Q: The target is a NUDIX domain-containing protein from Propionibacteriales: MTNPKERAVAITIDDGQLLVILRRKDGRSYAVLPGGGIEPGESPREAVVRELREETHLEGHIERELWTIRHQDRRAHYFLVSVERSRLVLGDPEASSQSSSNVYQPTWVDTARVDDINLQPEELRSRLRELL

The starting nanobody is: QVQLQESGGGLVQAGGSLRLSCAASGSSISSYEMDWDRQAPGKQRELVATIFVIDTTLYADSVKGRFTISRDNAKNTVYLQMNSLKPEDTAVYYCNALSPSGPGVGESYWGQGTQVTVSS

Computed backbone of the complex, before any changes:
């Protein structure tokens, strides 16, 4: 398989905080939600739980499917996900590729501060603001 | 543009502690991601610690549990508390400010560095 065109993304809110991954790549800082490509034979629901576990070691429970957003030539399926909060642990390969020019940092962000982290993609922001 | 000046380096015995300071002028550090990097002789500069705009922190594995980055926005100063120092921590330590968004995104501003030498 070359490049997946379908992604699954978790919106995880607990105690007024949103789970994000802070990124620095090639001098650019931004935030993304946990998520990734849907693998062959995998449903979007399975993908979002798998990606959340891989990137944060949290076990997610899907509350509902929210929406689908097109970004460039790919579609992203967004799910509202609940977790029992535990220590965030960055998984591989992200953990082993950490450097000053390639940073991954899972973190809980106060929903009042979401506008401070350059959340991507930009199309997500208005929909997320209405949900919060 | 922000200007950065490091201080607090010096010679210390293994197991000792130092606190580095990075005083900023020209802009408030509250809107920057702030790093401490280090460069030992003959080696590439490496990231030691980051404090993000939202105050979450990240550390290189080699310093976790021993070093703590913090900032005081009122004093416009970033700190690196270094405990349980080892000879391999010997390096020039640099403070860096990175603008995470808006005009100037991706621009880095570096201090001149402060030497830390840890003797065995």
């Amino acid at each position: 398989m070359t490049n997946p065109k379908e992604r699954a993304v978790a919106i995880t809110i607990d105690d007024g905080q949103l789970l994000v991954i802070l990124r620095r790549k090639d001098g650019r800082s931004y935030a993304v939600l946990p998520g990734g490509g849907i693998e062959p034979g995998e449903s979007p629901r399975e993908a979002v739980v798998r990606e959340l576990r891989e990137e944060t070691h949290l076990e997610g429970h899907i509350e509902r499917e929210l929406w689908t957003i097109r970004h460039q030539d790919r579609r992203a399926h967004y799910f509202l996900v609940s977790v029992e909060r535990s220590r965030l642990v960055l998984g591989d390969p992200e953990a082993s590729s950490q450097s000053s020019s390639n940073v991954y940092q899972p973190t809980w962000v106060d929903t009042a501060r979401v506008d401070d982290i350059n959340l991507q993609p930009e199309e997500l922001r208005s929909r997320l603001r209405e949900l919060l | 543009q922000v200007q950065l000046q490091e201080s607090g380096g010096g010679l210390v015995q293994a197991g000792g502690s130092l606190r580095l300071s990075c005083a900023a002028s020209g802009s408030s550090i509250s809107s920057y991601e702030m790093d401490w990097d280090r460069q030992a002789p003959g080696k590439q500069r490496e990231l030691v610690a980051t404090i993000f705009v939202i105050d979450t922190t990240l550390y290189a594995d080699s310093v976790k549990g021993r070093f703590t980055i913090s900032r005081d926005n009122a004093k416009n100063t970033v700190y690196l508390q270094m405990n349980s120092l080892k000879p391999e921590d010997t390096a020039v330590y640099y403070c860096n400010a990175l603008s995470p968004s808006g005009p100037g995104v991706g621009e880095s501003y570096w201090g001149q560095g402060t030497q830390v030498t840890v003797s065995s």

Where is the site?

A: It spans target strands bearing L22, R24, S29 and V109, and nearby loop and helix residues including R113, D116 and N118. Numbering runs sequentially along each chain. Every structure and outcome here is computed, not measured.

Q: What does T57I do in the nanobody's CDR2?

A: The starting design has no reliable placement, so T57 has no assignable contacts. The variant comes out about level in the prediction and is equally unplaced, which says little about this position. The parent sequence stays.

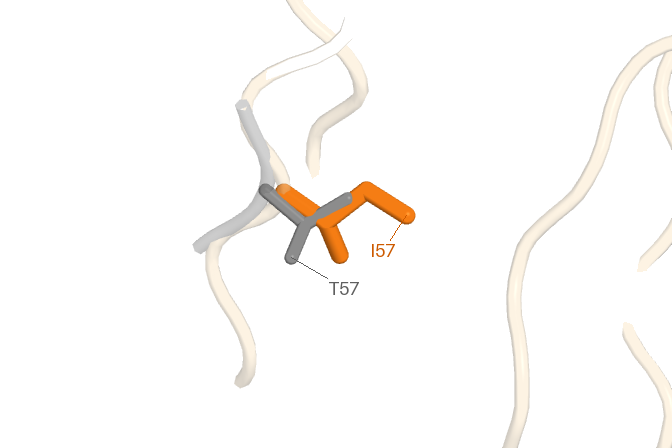
T57I, with no target residue near enough to draw; close-ups show old side chains gray, new ones orange and target residues blue. Only one of the repeated predictions is pictured each time, with dashes for its possible hydrogen bonds; some don't hold up in repeat predictions, and the text doesn't count them.

Q: And V105P, in CDR3?

A: V105 likewise has no known partners. This variant comes out ahead and becomes the parent sequence. The nanobody now settles into place, with P105 grazing target D26, G27 and R28. Such light contact suggests that proline helps by stiffening the loop.

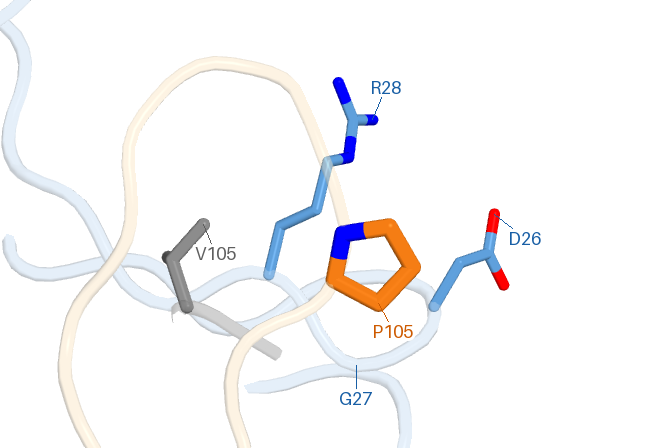
V105P near target D26, G27 and R28, with the old binder laid onto the new pose.

Q: What about P100L, in the same loop?

A: P100 lightly touches target S29 and N118. The swap falls behind in the prediction. The placement turns uncertain, perhaps because the proline ring holds CDR3 in shape.

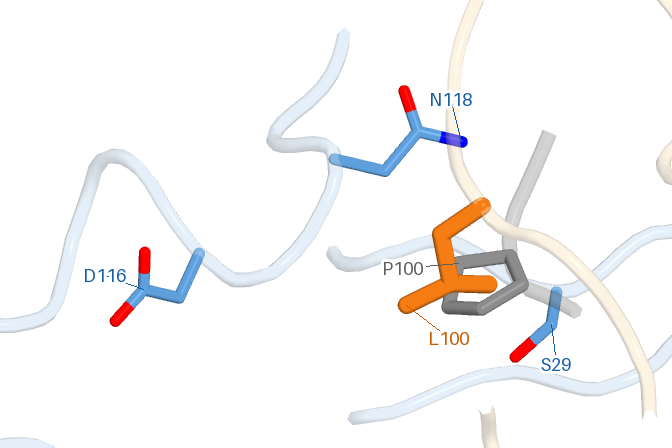
P100L with target S29, D116 and N118.

Q: How does T56F fare in CDR2?

A: T56 rests against target L22 and hydrogen-bonds to target T107. The variant comes out behind, with no dependable pose. Phenylalanine lacks the hydroxyl and may be too bulky here.

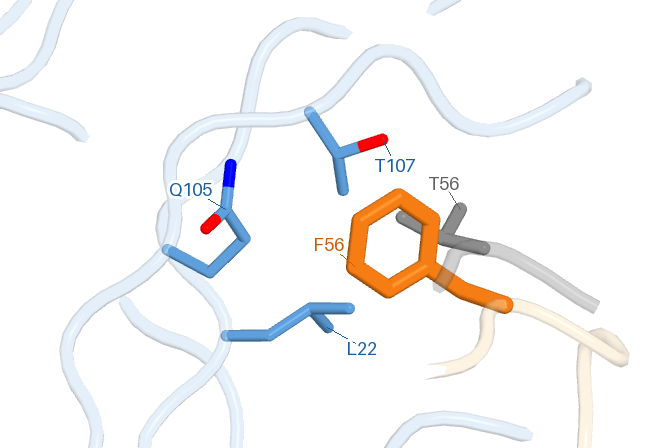
T56F with target L22, Q105 and T107.

Q: And V53S with I54Q?

A: In CDR2, V53's backbone hydrogen-bonds to target R113, while I54 nestles against target V109, R113 and I117. The prediction puts the pair far behind. No clear pose remains; polar side chains probably suit this largely greasy patch poorly, though neither swap is isolated.

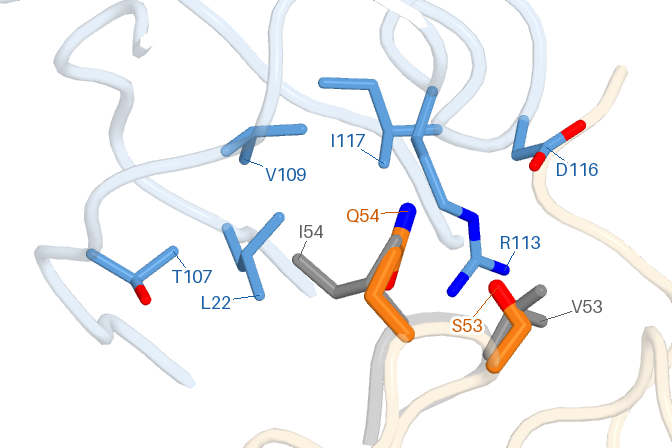
V53S and I54Q laid onto the earlier pose, with target V109, R113, D116 and I117.

Q: What about F52M with T57S?

A: F52 lies against target L22 and Q105, and T57 brushes that same Q105. This variant also lands far behind. It cannot be placed reliably, possibly for want of the flat aromatic ring, although T57S may contribute.

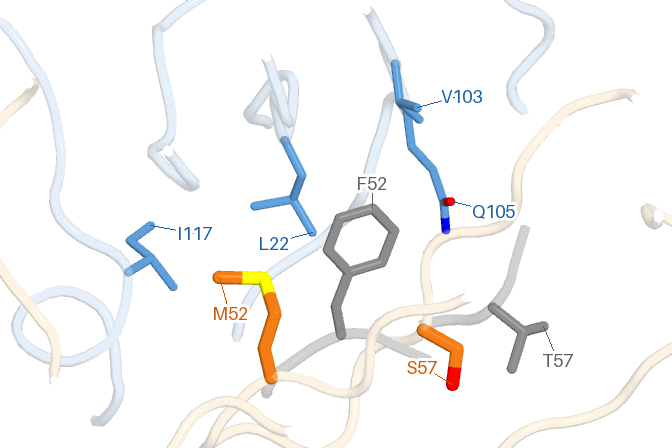
F52M and T57S with target L22, V103, Q105 and I117.

Q: What does E33V do in CDR1?

A: E33 forms a salt bridge with target R24 and a hydrogen bond with target S29. The variant comes out far ahead in the prediction and becomes the parent sequence. V33 only grazes those residues, but binder T50 now hydrogen-bonds to target R24, binder F52 leans on that arginine, and binder V53 meets target D116. Binder F52, T56 and L98 lose contacts with target Q105, T107 and R24, respectively. The smaller valine plausibly frees the arginine to fit against CDR2.

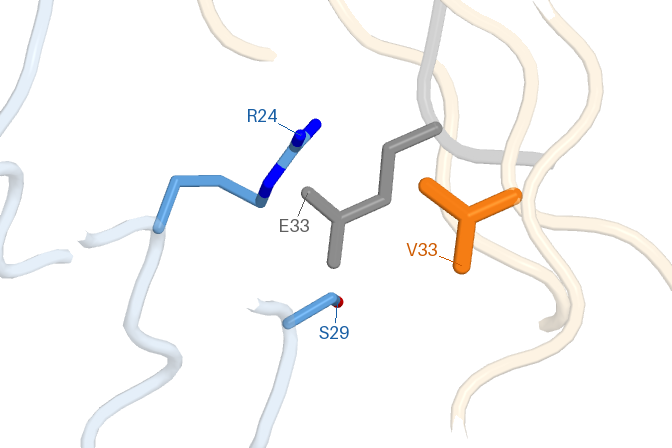
E33V with target R24 and S29.

Q: And V53I with S99K?

A: V53 has its backbone bond to target R113 and rests on target D116; S99, in CDR3, has no steady partner. The pair comes out ahead, and both swaps enter the parent sequence. I53 keeps the same contacts and K99 gains none that last. Isoleucine may fill the space better, but this variant cannot divide the credit.

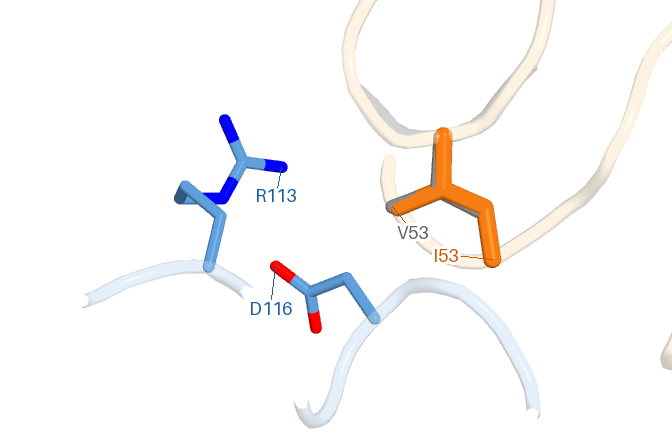
V53I with target R113 and D116.

Q: How about I53Y with G104I?

A: I53 contacts target R113 and D116, and CDR3's G104 skims target R28. Together the swaps fall far behind. The pose is unresolved: tyrosine may be too large, or the loop may need glycine's flexibility.

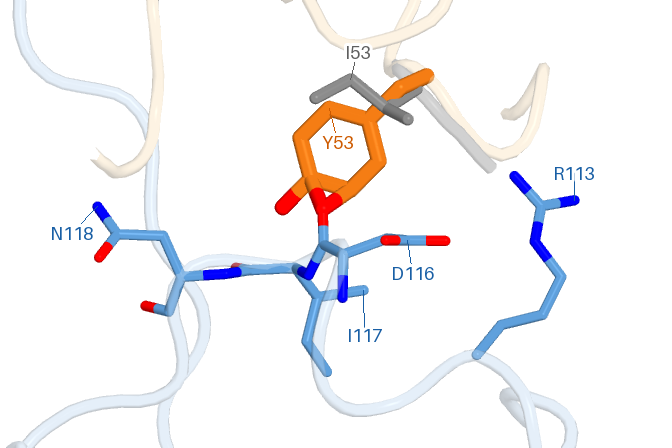
I53Y with target R113, D116, I117 and N118.

Q: What of I54L with T56S?

A: I54 sits against target V109, R113 and I117, and T56 against target L22. The prediction leaves this variant far behind, without a trustworthy placement. Both swaps preserve general chemistry, so exact shape, perhaps branching near the backbone, seems to matter at one position or both.

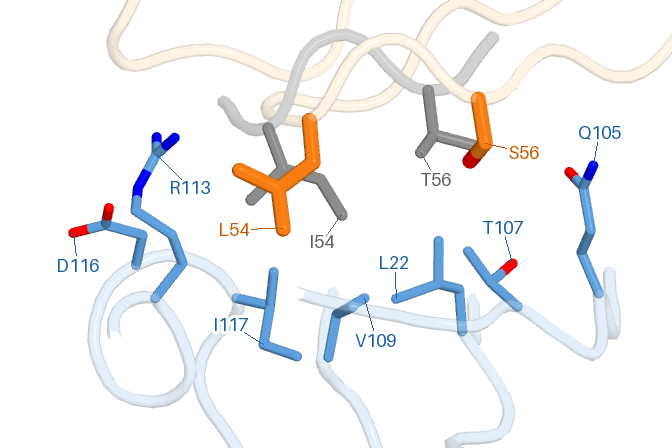
I54L and T56S with target L22, V109, R113 and I117.

Q: And V33E with P100N?

A: V33 grazes target R24 and S29, while P100 now presses on target S29 and N118. The variant comes out far behind. E33 regains its salt bridge and hydrogen bond and lies against target R24; N100 keeps target S29 but loses N118. This fits the earlier preferences for valine and proline, though either swap could dominate.

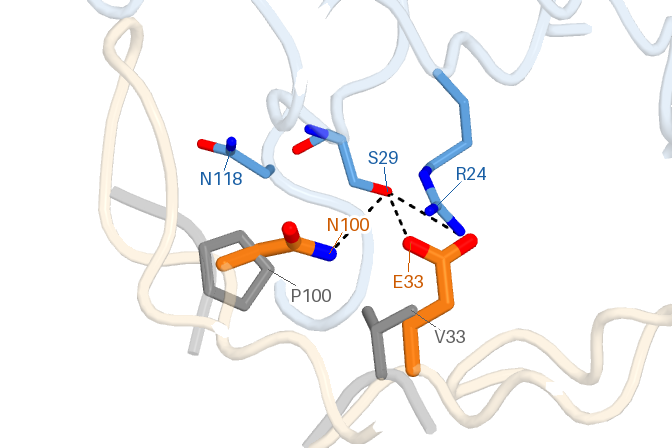
V33E and P100N with target R24, S29 and N118.

Q: What does P105E do?

A: P105 makes glancing contact with target G27 and R28. The swap ends up far behind in the prediction. E105 forms a salt bridge with target R28, and binder V33 and L98 gain packing. However, binder P100 loses its packing on target S29, and binder G102 and P103 lose backbone bonds to target N118 and R28. The loop's shape apparently matters more than the added charge pair.

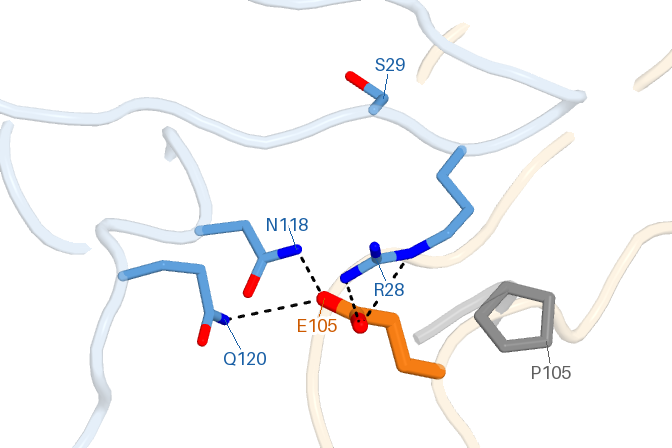
P105E with target R28, S29, N118 and Q120, with the old binder laid onto the new pose.

Q: How does T50Q with G102L fare?

A: T50 hydrogen-bonds to target R24, and G102's backbone to target N118. This pair comes out far behind. No convincing pose emerges, and either larger side chain could be crowding out a hydrogen bond.

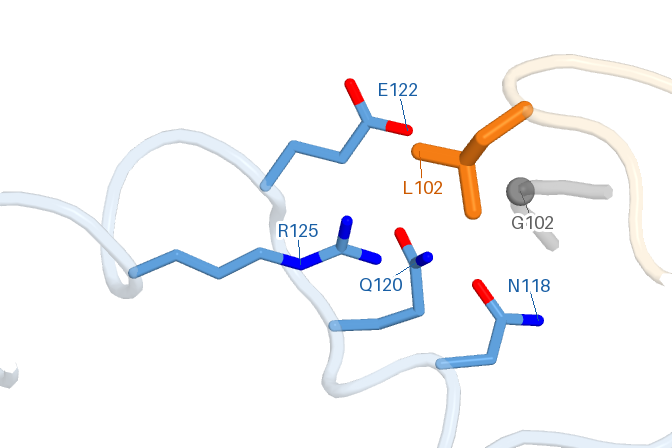
G102L laid onto the earlier pose, with target N118, Q120, E122 and R125.

Q: And I54N with G102T?

A: I54 covers target V109, R113 and I117, while G102 bonds to target N118. The prediction places the variant far behind. The nanobody shifts, leaving N54 against target R113 and D116, and T102 just reaching target E122. Binder D35, D37 and E46 find new polar partners, but binder T50 and F52 release target R24, and binder I53 loses its bond to target R113. Losing either the hydrophobic anchor or the glycine could explain the shift.

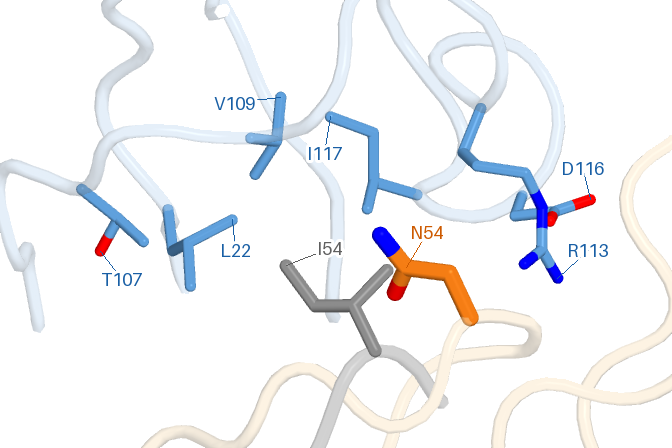
I54N with target V109, R113, D116 and I117.

Q: What about I53V alone?

A: I53 bonds through its backbone to target R113 and rests on target D116. The variant falls far behind and has no settled pose. With binder K99 present, isoleucine's extra carbon therefore matters, perhaps for snugger packing. The contacts do not explain why valine supports a pose alongside binder S99 but not here.

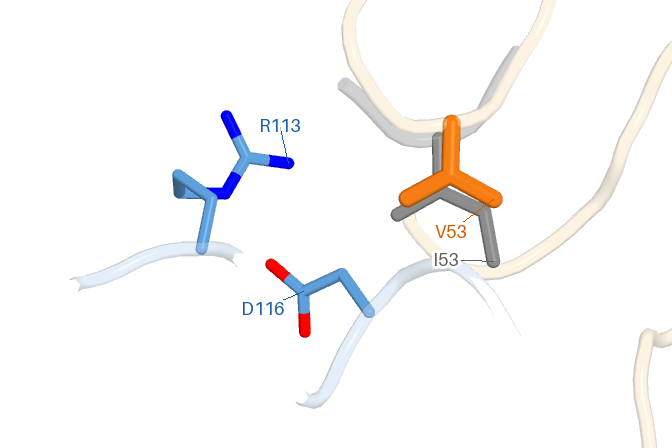
I53V with target R113 and D116.

Q: And D35Y, in CDR1?

A: D35 makes a salt bridge with target R24. The swap comes out far behind in the prediction. Y35 hydrogen-bonds to that arginine and lies against it, and CDR3 gains some packing. But binder T50 and F52 lose their hold on the arginine, and binder T57 loses its backbone bond to target Q105. The ring probably displaces CDR2 as well as removing the charge.

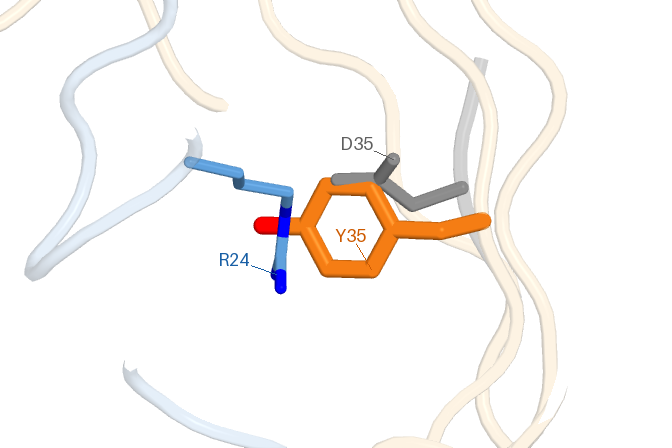
D35Y with target R24.

Q: Which design is best overall?

A: The parent sequence carrying E33V, V53I, S99K and V105P comes out far ahead of the start, with a moderately confident predicted interface: QVQLQESGGGLVQAGGSLRLSCAASGSSISSYVMDWDRQAPGKQRELVATIFIIDTTLYADSVKGRFTISRDNAKNTVYLQMNSLKPEDTAVYYCNALKPSGPGPGESYWGQGTQVTVSS

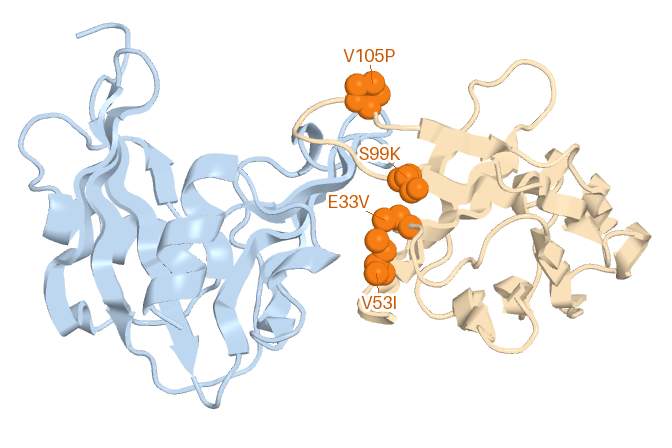
The whole complex, target pale blue and binder pale orange, with side chains that differ from the start as orange spheres.

Q: What does this target want from a binder?

A: The predictions favor surrounding target R24 with the binder's acidic D35, hydrogen-bonding T50 and aromatic F52, beside a small, neutral V33. In CDR2 they favor branched side chains: I53 against target D116, I54 against target V109, R113 and I117, and T56 against target L22. Binder T57's backbone and L58 extend the interface to target Q105 and V103. In CDR3 they favor prolines at 100 and 105 and, less certainly, glycines at 102 and 104, in a loop whose backbone bonds to target R28 and N118.

They disfavor aromatic bulk at binder positions 35 and 56 and, judging from paired swaps, polar residues at 53 and 54. They also disfavor glutamate at 33 or 105, where a salt bridge appears to come at the expense of the surrounding fit.